Client: This site on an ethanolamine utilization protein from Eubacteriales mixes arginines and lysines with glutamates and a few nonpolar patches. How does a binder satisfy such a mixed surface? I have a 63-residue minibinder to start from.

Target: MDLEERDGALVITRLPVEQMGALALGLALSDQEAQVLRALLEGRKVKVLETGLEYKEYRKTAPLGVYQKFTSLERELREMGVCVVRNRHW

Starting binder: SIEEERERRRRDLIERIENAKEFREDLYRLLKENPGNAEFTEKEIRITEAFIERLTRALKEVS

The two are predicted to dock like this:
Amino acid sequence: MDLEERDGALVITRLPVEQMGALALGLALSDQEAQVLRALLEGRKVKVLETGLEYKEYRKTAPLGVYQKFTSLERELREMGVCVVRNRHW
Amino acid sequence: SIEEERERRRRDLIERIENAKEFREDLYRLLKENPGNAEFTEKEIRITEAFIERLTRALKEVS
């Protein structure tokens, strides 16, 4: 996972598929996941670049059920307060 | 101050509502692209719409 701090927000610039599930489950399996989850618990702004969501690279190749699992994980992250950023003004 | 916290909460809710609406548009696109598994995507849309409704009610309470 790649993390940057910008304007008081914690920004996930790259979220690998193996770390996305951990975040969505609230599991700190690494220091990076712990950092993100702590930021959310503290009420800090947490963002992820849409282009950094690795699972989207598999939209046309993954079995549909696998892709749908990751779509639901994205929904859960948004419900946890992670904002997905589509443009370069993040 | 109480007023500053209320304004911060309002701005946060607006941002989260817009973010959820963007995701809803992604789900509509996915539904169009994958009609053979529409049941899953329609469920995700319904959940997302319920979430937007909850945030909208919370925004009205802060406003």
């Amino acid at each position: 996972m790649d993390l940057e701090e910008r304007d008081g927000a914690l920004v996930i610039t790259r979220l690998p598929v193996e770390q996305m599930g951990a975040l969505a489950l609230g599991l700190a399996l690494s220091d990076q996941e712990a950092q993100v989850l702590r930021a959310l618990l503290e009420g800090r702004k947490v963002k992820v670049l849409e282009t950094g969501l690795e699972y989207k690279e598999y939209r046309k190749t993954a079995p549909l059920g696998v892709y749908q699992k990751f779509t639901s994980l994205e929904r859960e992250l948004r419900e946890m307060g992670v904002c997905v950023v589509r443009n370069r003004h993040w | 101050s109480i007023e500053e916290e209320r304004e911060r909460r309002r701005r946060d809710l607006i941002e989260r509502i817009e973010n959820a609406k963007e995701f809803r548009e992604d789900l509509y696109r996915l539904l169009k692209e994958n009609p053979g598994n529409a049941e899953f995507t329609e469920k995700e849309i319904r959940i997302t719409e319920a979430f937007i409704e909850r945030l909208t009610r919370a925004l009205k309470e802060v406003s």

Consultant: It has to pair charges locally while covering exposed carbon. In the starting model, the binder's first helix sets N19 and F23 against the target, a loop reaches target L64 and Q68, and the second helix passes target R75 and E79. All structures and outcomes here are computed and would need confirming by experiment.

Client: Is E44Y worth synthesizing if I want tighter binding?

Consultant: No, it is predicted to bind far worse than the start, our reference. In the second helix, binder E44 rests against target S72 and forms a salt bridge with R75. Tyrosine is bulkier and uncharged, and the candidate has no reliable pose, so the lost pairing is a plausible cause.

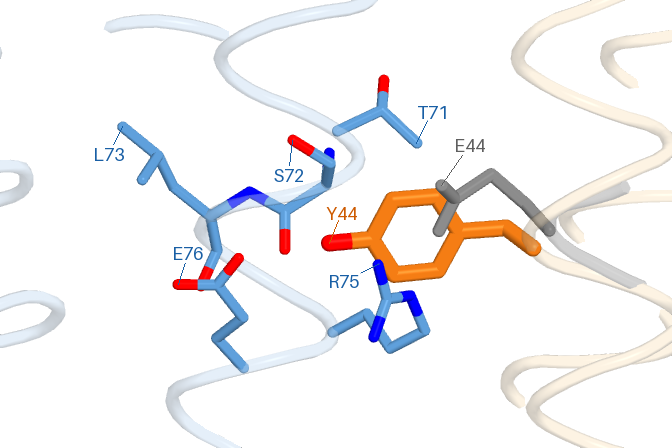
E44Y laid onto the reference pose, with the old side chain gray, the new one orange and target residues, including S72 and R75, blue. Dashes in these pictures mark polar contacts in a single prediction; the text follows the consensus of the predictions, so the two can differ.

Client: Would D12E+R16Y help or hurt the interaction?

Consultant: Hurt, according to the prediction. Both sit in the first helix, where D12 grazes target K45 and R16 grazes target G81. Such light contacts don't explain the loss, and no dependable pose shows which substitution matters.

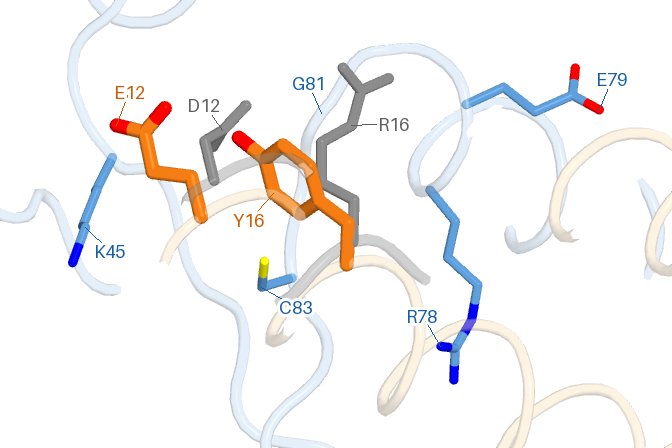
D12E+R16Y with target K45, G81 and C83.

Client: True or false: N19W+F51K makes a weaker binder.

Consultant: True, it is expected to weaken. Binder N19 hydrogen bonds to target R78 and the V84 backbone, while binder F51 leans on target E79. A bulky tryptophan probably cannot reproduce the small amide's bonds, but the pose is uncertain and the lysine may share the blame.

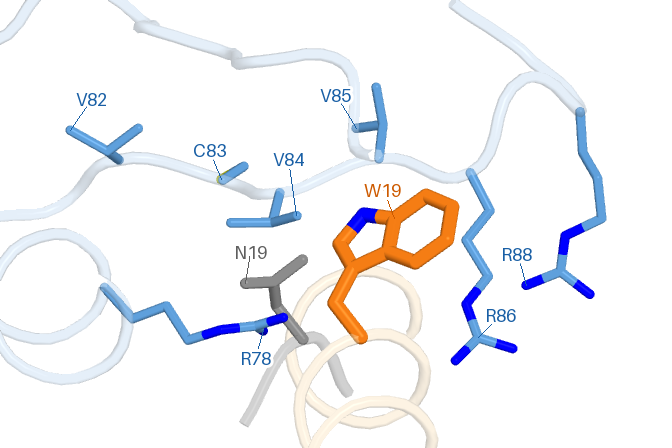
N19W with target R78, C83 and V84.

Client: Would F23D be a step backward?

Consultant: Yes, modelled binding worsens, with no convincing pose. The binder's F23 ring lies across target T71, E74, R75 and R78. Long charged side chains have carbon stems that a ring can cover, and aspartate is probably too small and polar for that, despite the nearby arginines.

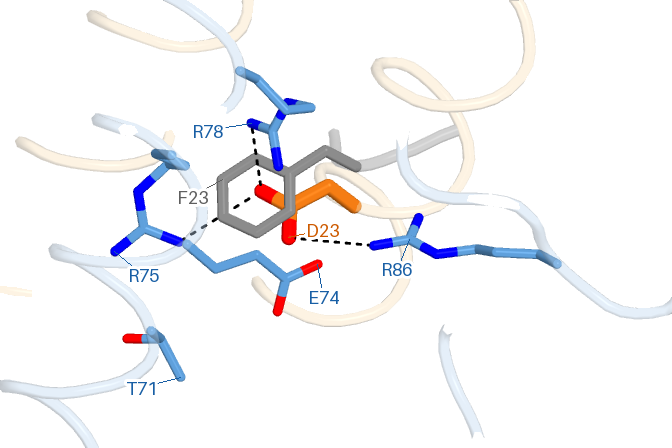
F23D with target T71, E74, R75 and R78.

Client: Does E44Q lose affinity?

Consultant: Yes, predicted affinity falls sharply, and the binder cannot be placed with confidence. Glutamine keeps roughly glutamate's shape without its charge, which points to the salt bridge with target R75 as the feature that matters.

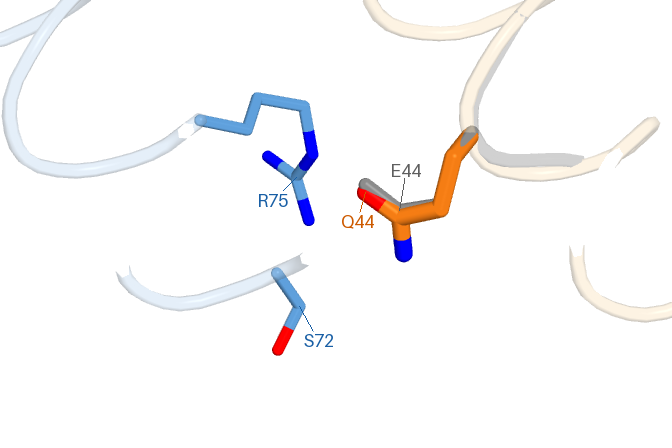
E44Q laid onto the reference pose, with target S72 and R75.

Client: How does binding shift, if at all, with F40M?

Consultant: It hardly shifts in the prediction. Methionine takes over the ring's contact with target Q68 from the second helix. Binder T41 and E44 gain hydrogen bonds to target Q68 and S72, respectively, without a clear benefit, so the reference stays.

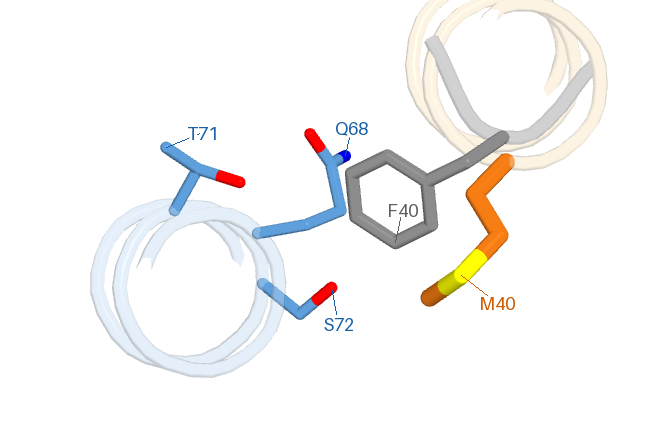
F40M with target Q68, T71 and S72.

Client: Is F51I worth making for tighter binding?

Consultant: No, it is expected to bind worse. Binder F51 lies against target E79, and the shorter, branched isoleucine may fit there poorly. Without a trustworthy pose, that remains a guess.

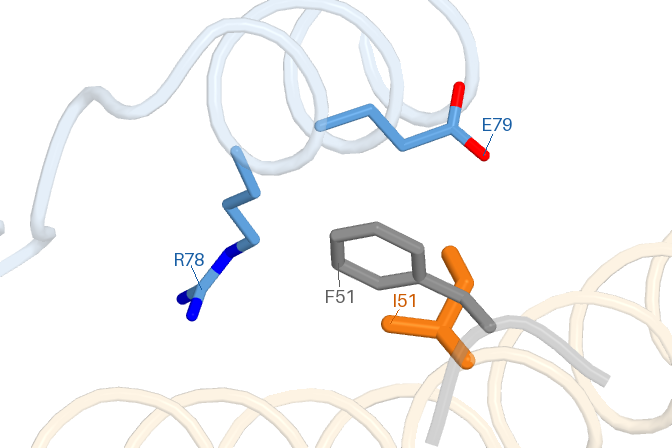
F51I with target R78 and E79.

Client: Would D26L+F40V help or hurt?

Consultant: The prediction says hurt, and leaves the pose unresolved. In the first helix, D26 sits near the like charges of target E50 and E74 but pairs with R86. Leucine removes both repulsion and attraction, perhaps a poor trade, though valine could also weaken the contact with target Q68.

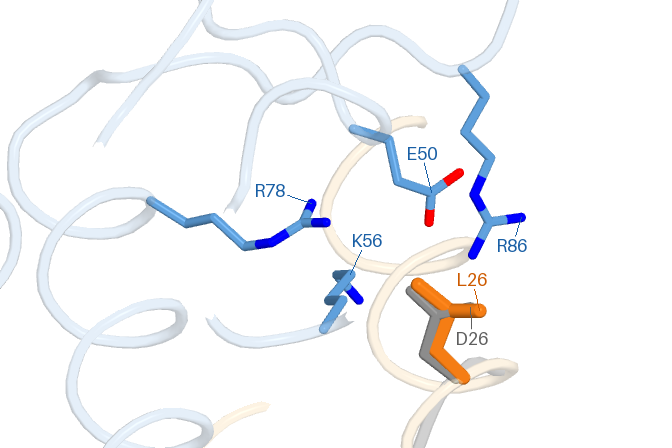
D26L laid onto the reference pose, with target E50, R78 and R86.

Client: True or false: F40Q weakens the binder.

Consultant: False; computed binding barely moves. Glutamine still rests on target Q68, and the same two hydrogen bonds appear as with methionine, while binder F23 loses touch with target T71. Position 40 apparently doesn't require a ring.

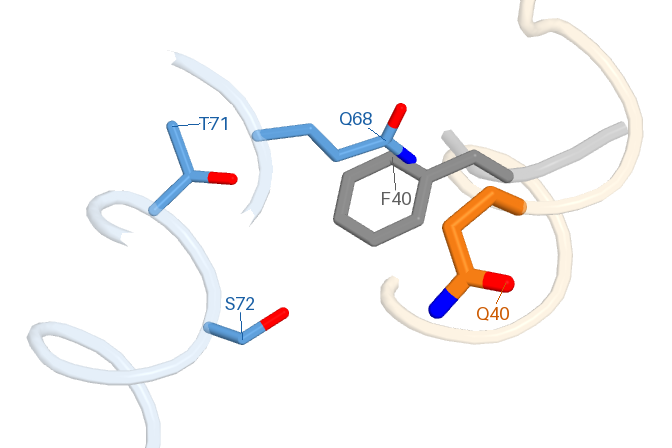
F40Q with target Q68, T71 and S72.

Client: Would I47V be a step backward?

Consultant: No, the prediction is more like standing still. Valine is one carbon smaller but still reaches target R75 from the second helix, so that carbon seems dispensable.

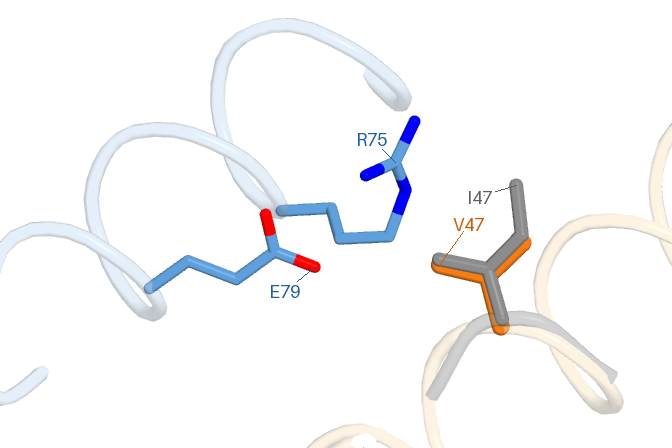
I47V with target R75 and E79.

Client: Does F51S+E61A lose affinity?

Consultant: No, predicted affinity is about the same. Serine replaces the ring's packing against target E79 with a hydrogen bond, which isoleucine's side chain cannot offer. That may compensate, although the pair doesn't isolate it. Binder position 61 makes no steady contact either way.

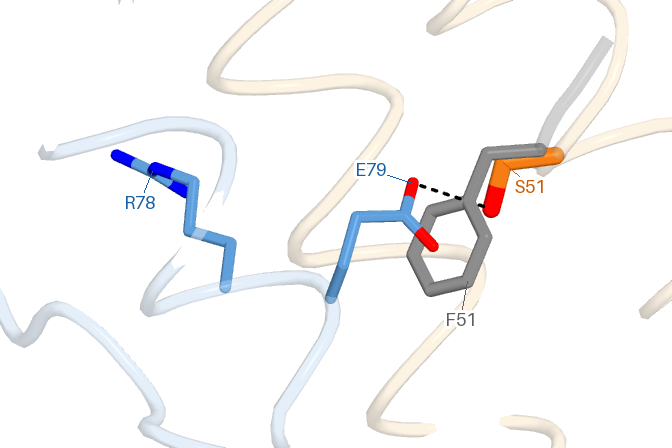
F51S with target R78 and E79.

Client: How does binding respond to E22V+E44F?

Consultant: It shifts steeply downward in the model, with no settled pose. Binder E22 only brushes target V84 and R86, whereas phenylalanine at 44 cannot form the salt bridge to target R75. That fits the other losses at 44, though valine may contribute.

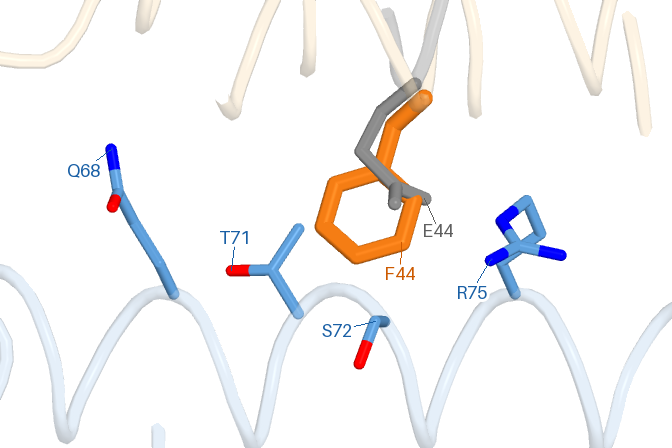
E44F laid onto the reference pose, with target S72 and R75.

Client: Is E22Q+D26K worth synthesizing?

Consultant: No, it is predicted to bind far worse, and the start remains the reference. The candidate removes two acids near target R86 and adds a positive charge. Repulsion is a reasonable inference, but there is no reliable pose, and neither substitution is isolated.

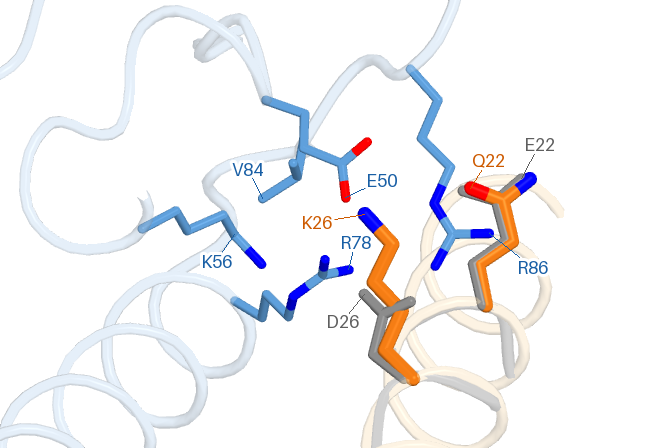
E22Q+D26K laid onto the reference pose, with target E50, R78 and R86.

Client: Would E22D+L30Q help or hurt?

Consultant: Help, by the prediction, and this candidate becomes the reference. Both positions are in the first helix. D22 keeps an acid near target R86, and Q30 skims target Y67, Q68 and T71, where leucine grazes only T71. Binder E44 also gains a hydrogen bond to target S72. An amide may suit this polar patch better than leucine, but the credit belongs to the pair.

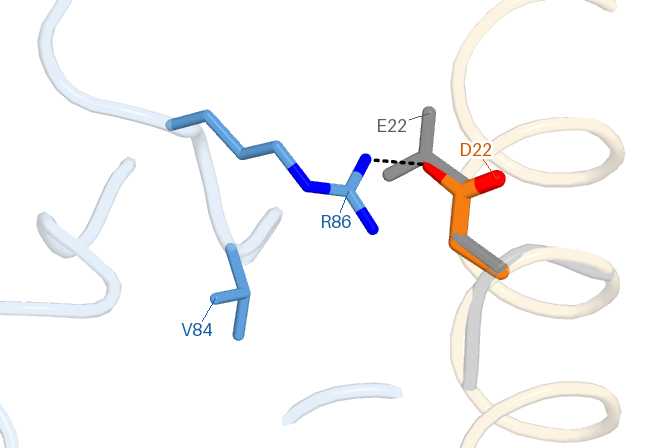
E22D with target V84 and R86.

Client: True or false: adding L27S weakens binding.

Consultant: True, it is predicted to be weaker than the new reference. Binder L27 just reaches target T71, and serine makes no lasting contact. Binder D26 also loses its unfavorable closeness to target E74, so the contacts explain little. Leucine may help support the first helix.

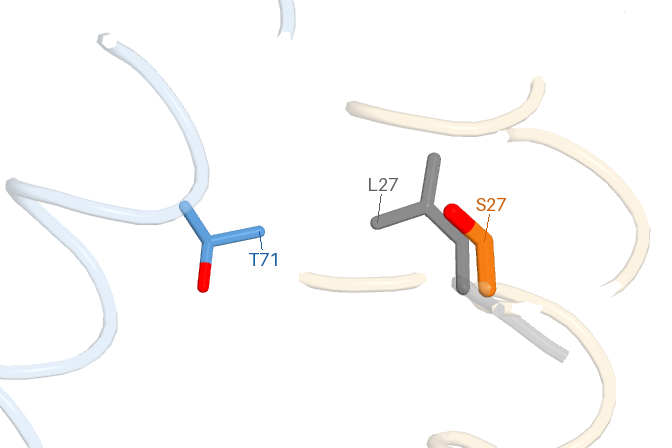
L27S with target T71.

Client: Would I47D be a step backward?

Consultant: Yes, computed binding worsens. Aspartate keeps the contact with target R75 and adds a salt bridge. However, binder K43 now sits near that same positive charge, and binder N19 and E44 each lose a hydrogen bond, to target R78 and S72 respectively. Those costs may outweigh the new pairing.

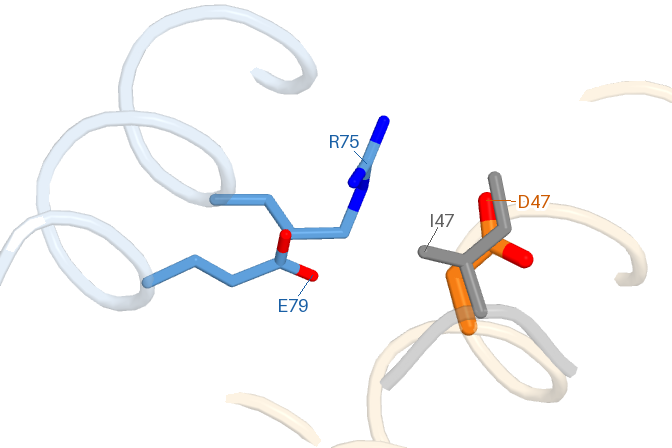
I47D with target R75 and E79.

Client: Does D22T+F23Q lose affinity?

Consultant: Yes, a large loss is predicted, with no credible pose. The binder gives up an acid near target R86 and the ring spanning target T71, E74, R75 and R78. F23D suggests that losing the ring matters, but threonine's share is unknown.

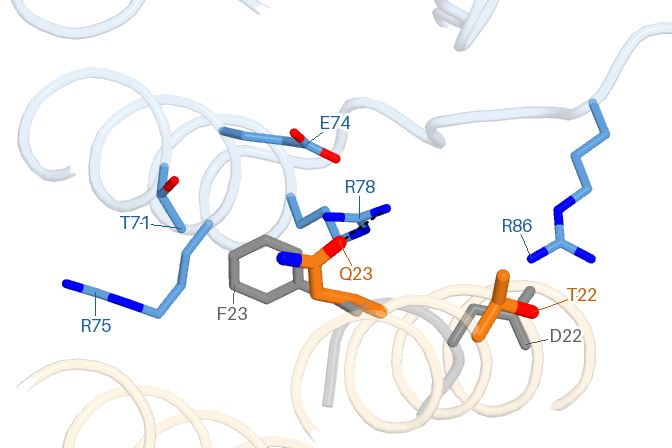
D22T+F23Q with target T71, E74, R75, R78 and R86.

Client: Can you tell me how binding shifts, if at all, with N34M?

Consultant: It shifts strongly upward in the prediction, so N34M joins the reference. In the binder's loop, asparagine touches only target L64, while methionine lies against R59, L64 and Y67. Its flexible, nonpolar chain probably suits the leucine, the aromatic ring and the arginine stem. At target S72, binder F40 gains a contact and binder E44 loses its hydrogen bond.

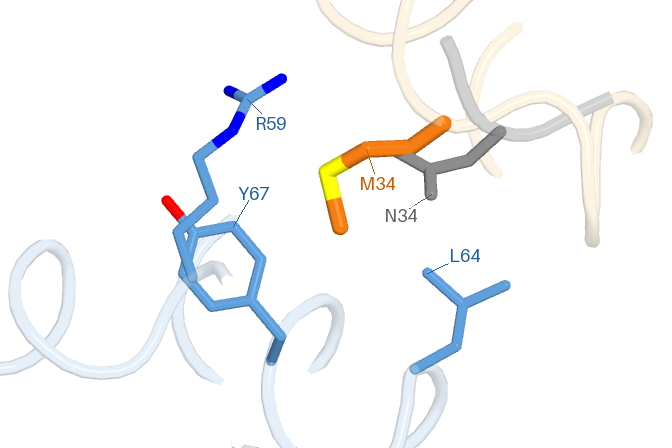
N34M with target R59, L64 and Y67.

Client: Is Q30D worth synthesizing for tighter binding?

Consultant: Yes, likely worth it: predicted binding improves, and it becomes the reference. With M34 in place, binder Q30 hydrogen bonds to target Q68 and T71, and aspartate trades those bonds for a salt bridge with target R59. Binder D22 also pairs with target R86, while binder T41 loses its bond to target Q68. The charge pairs seem to outweigh the lost hydrogen bonds.

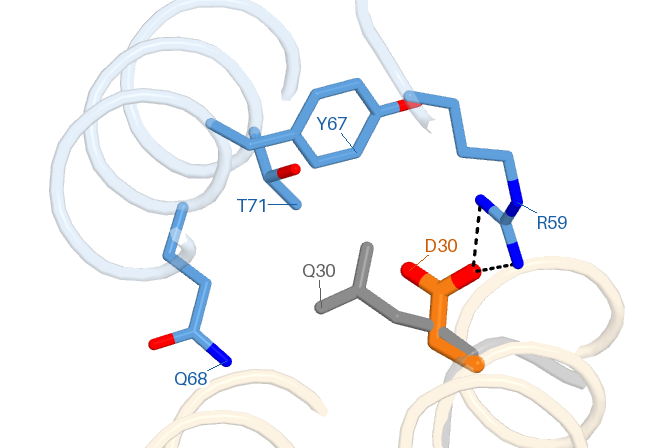
Q30D with target R59, Y67, Q68 and T71.

Client: Which design comes out best overall?

Consultant: The one carrying E22D+L30D+N34M relative to the start. It is predicted to bind far better, with a confidently modelled interface.

Its sequence: SIEEERERRRRDLIERIENAKDFREDLYRDLKEMPGNAEFTEKEIRITEAFIERLTRALKEVS

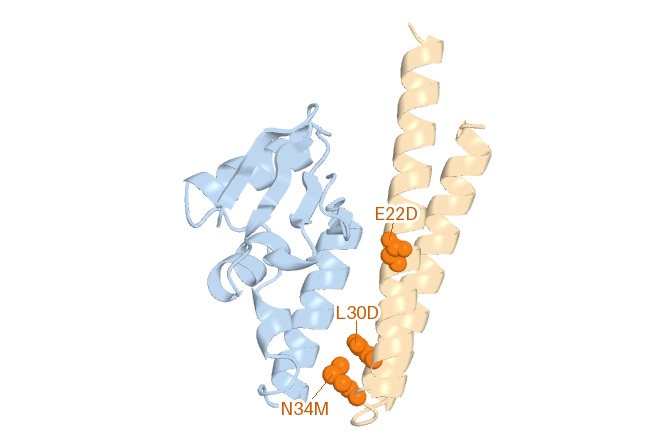
The whole final complex, with the target pale blue, the binder pale orange and the side chains of E22D+L30D+N34M as orange spheres.

Client: So what does this target want from a binder?

Consultant: The predictions favor acids placed to meet its arginines: binder E44 at target R75, binder D22 and D26 at target R86, and binder D30 at target R59. The evidence is clearest for E44. They also favor nonpolar cover, with the binder's F23 ring across the target helix and a flexible M34 against target R59 and Y67. The small amide of binder N19 looks worth keeping for its bonds to target R78 and the neighboring strand's backbone.

There is more freedom elsewhere on the binder: 40 accepts methionine or glutamine, 47 accepts valine, and 51 accepts serine, at least alongside E61A. The predictions argue against neutralizing E44, replacing F23 with a polar side chain, or putting serine at 27 or isoleucine at 51. Paired substitutions also caution against removing the acid at 26. Negative charge depends on placement, since at 47 a modest nonpolar side chain is favored over aspartate even though the acid forms a salt bridge.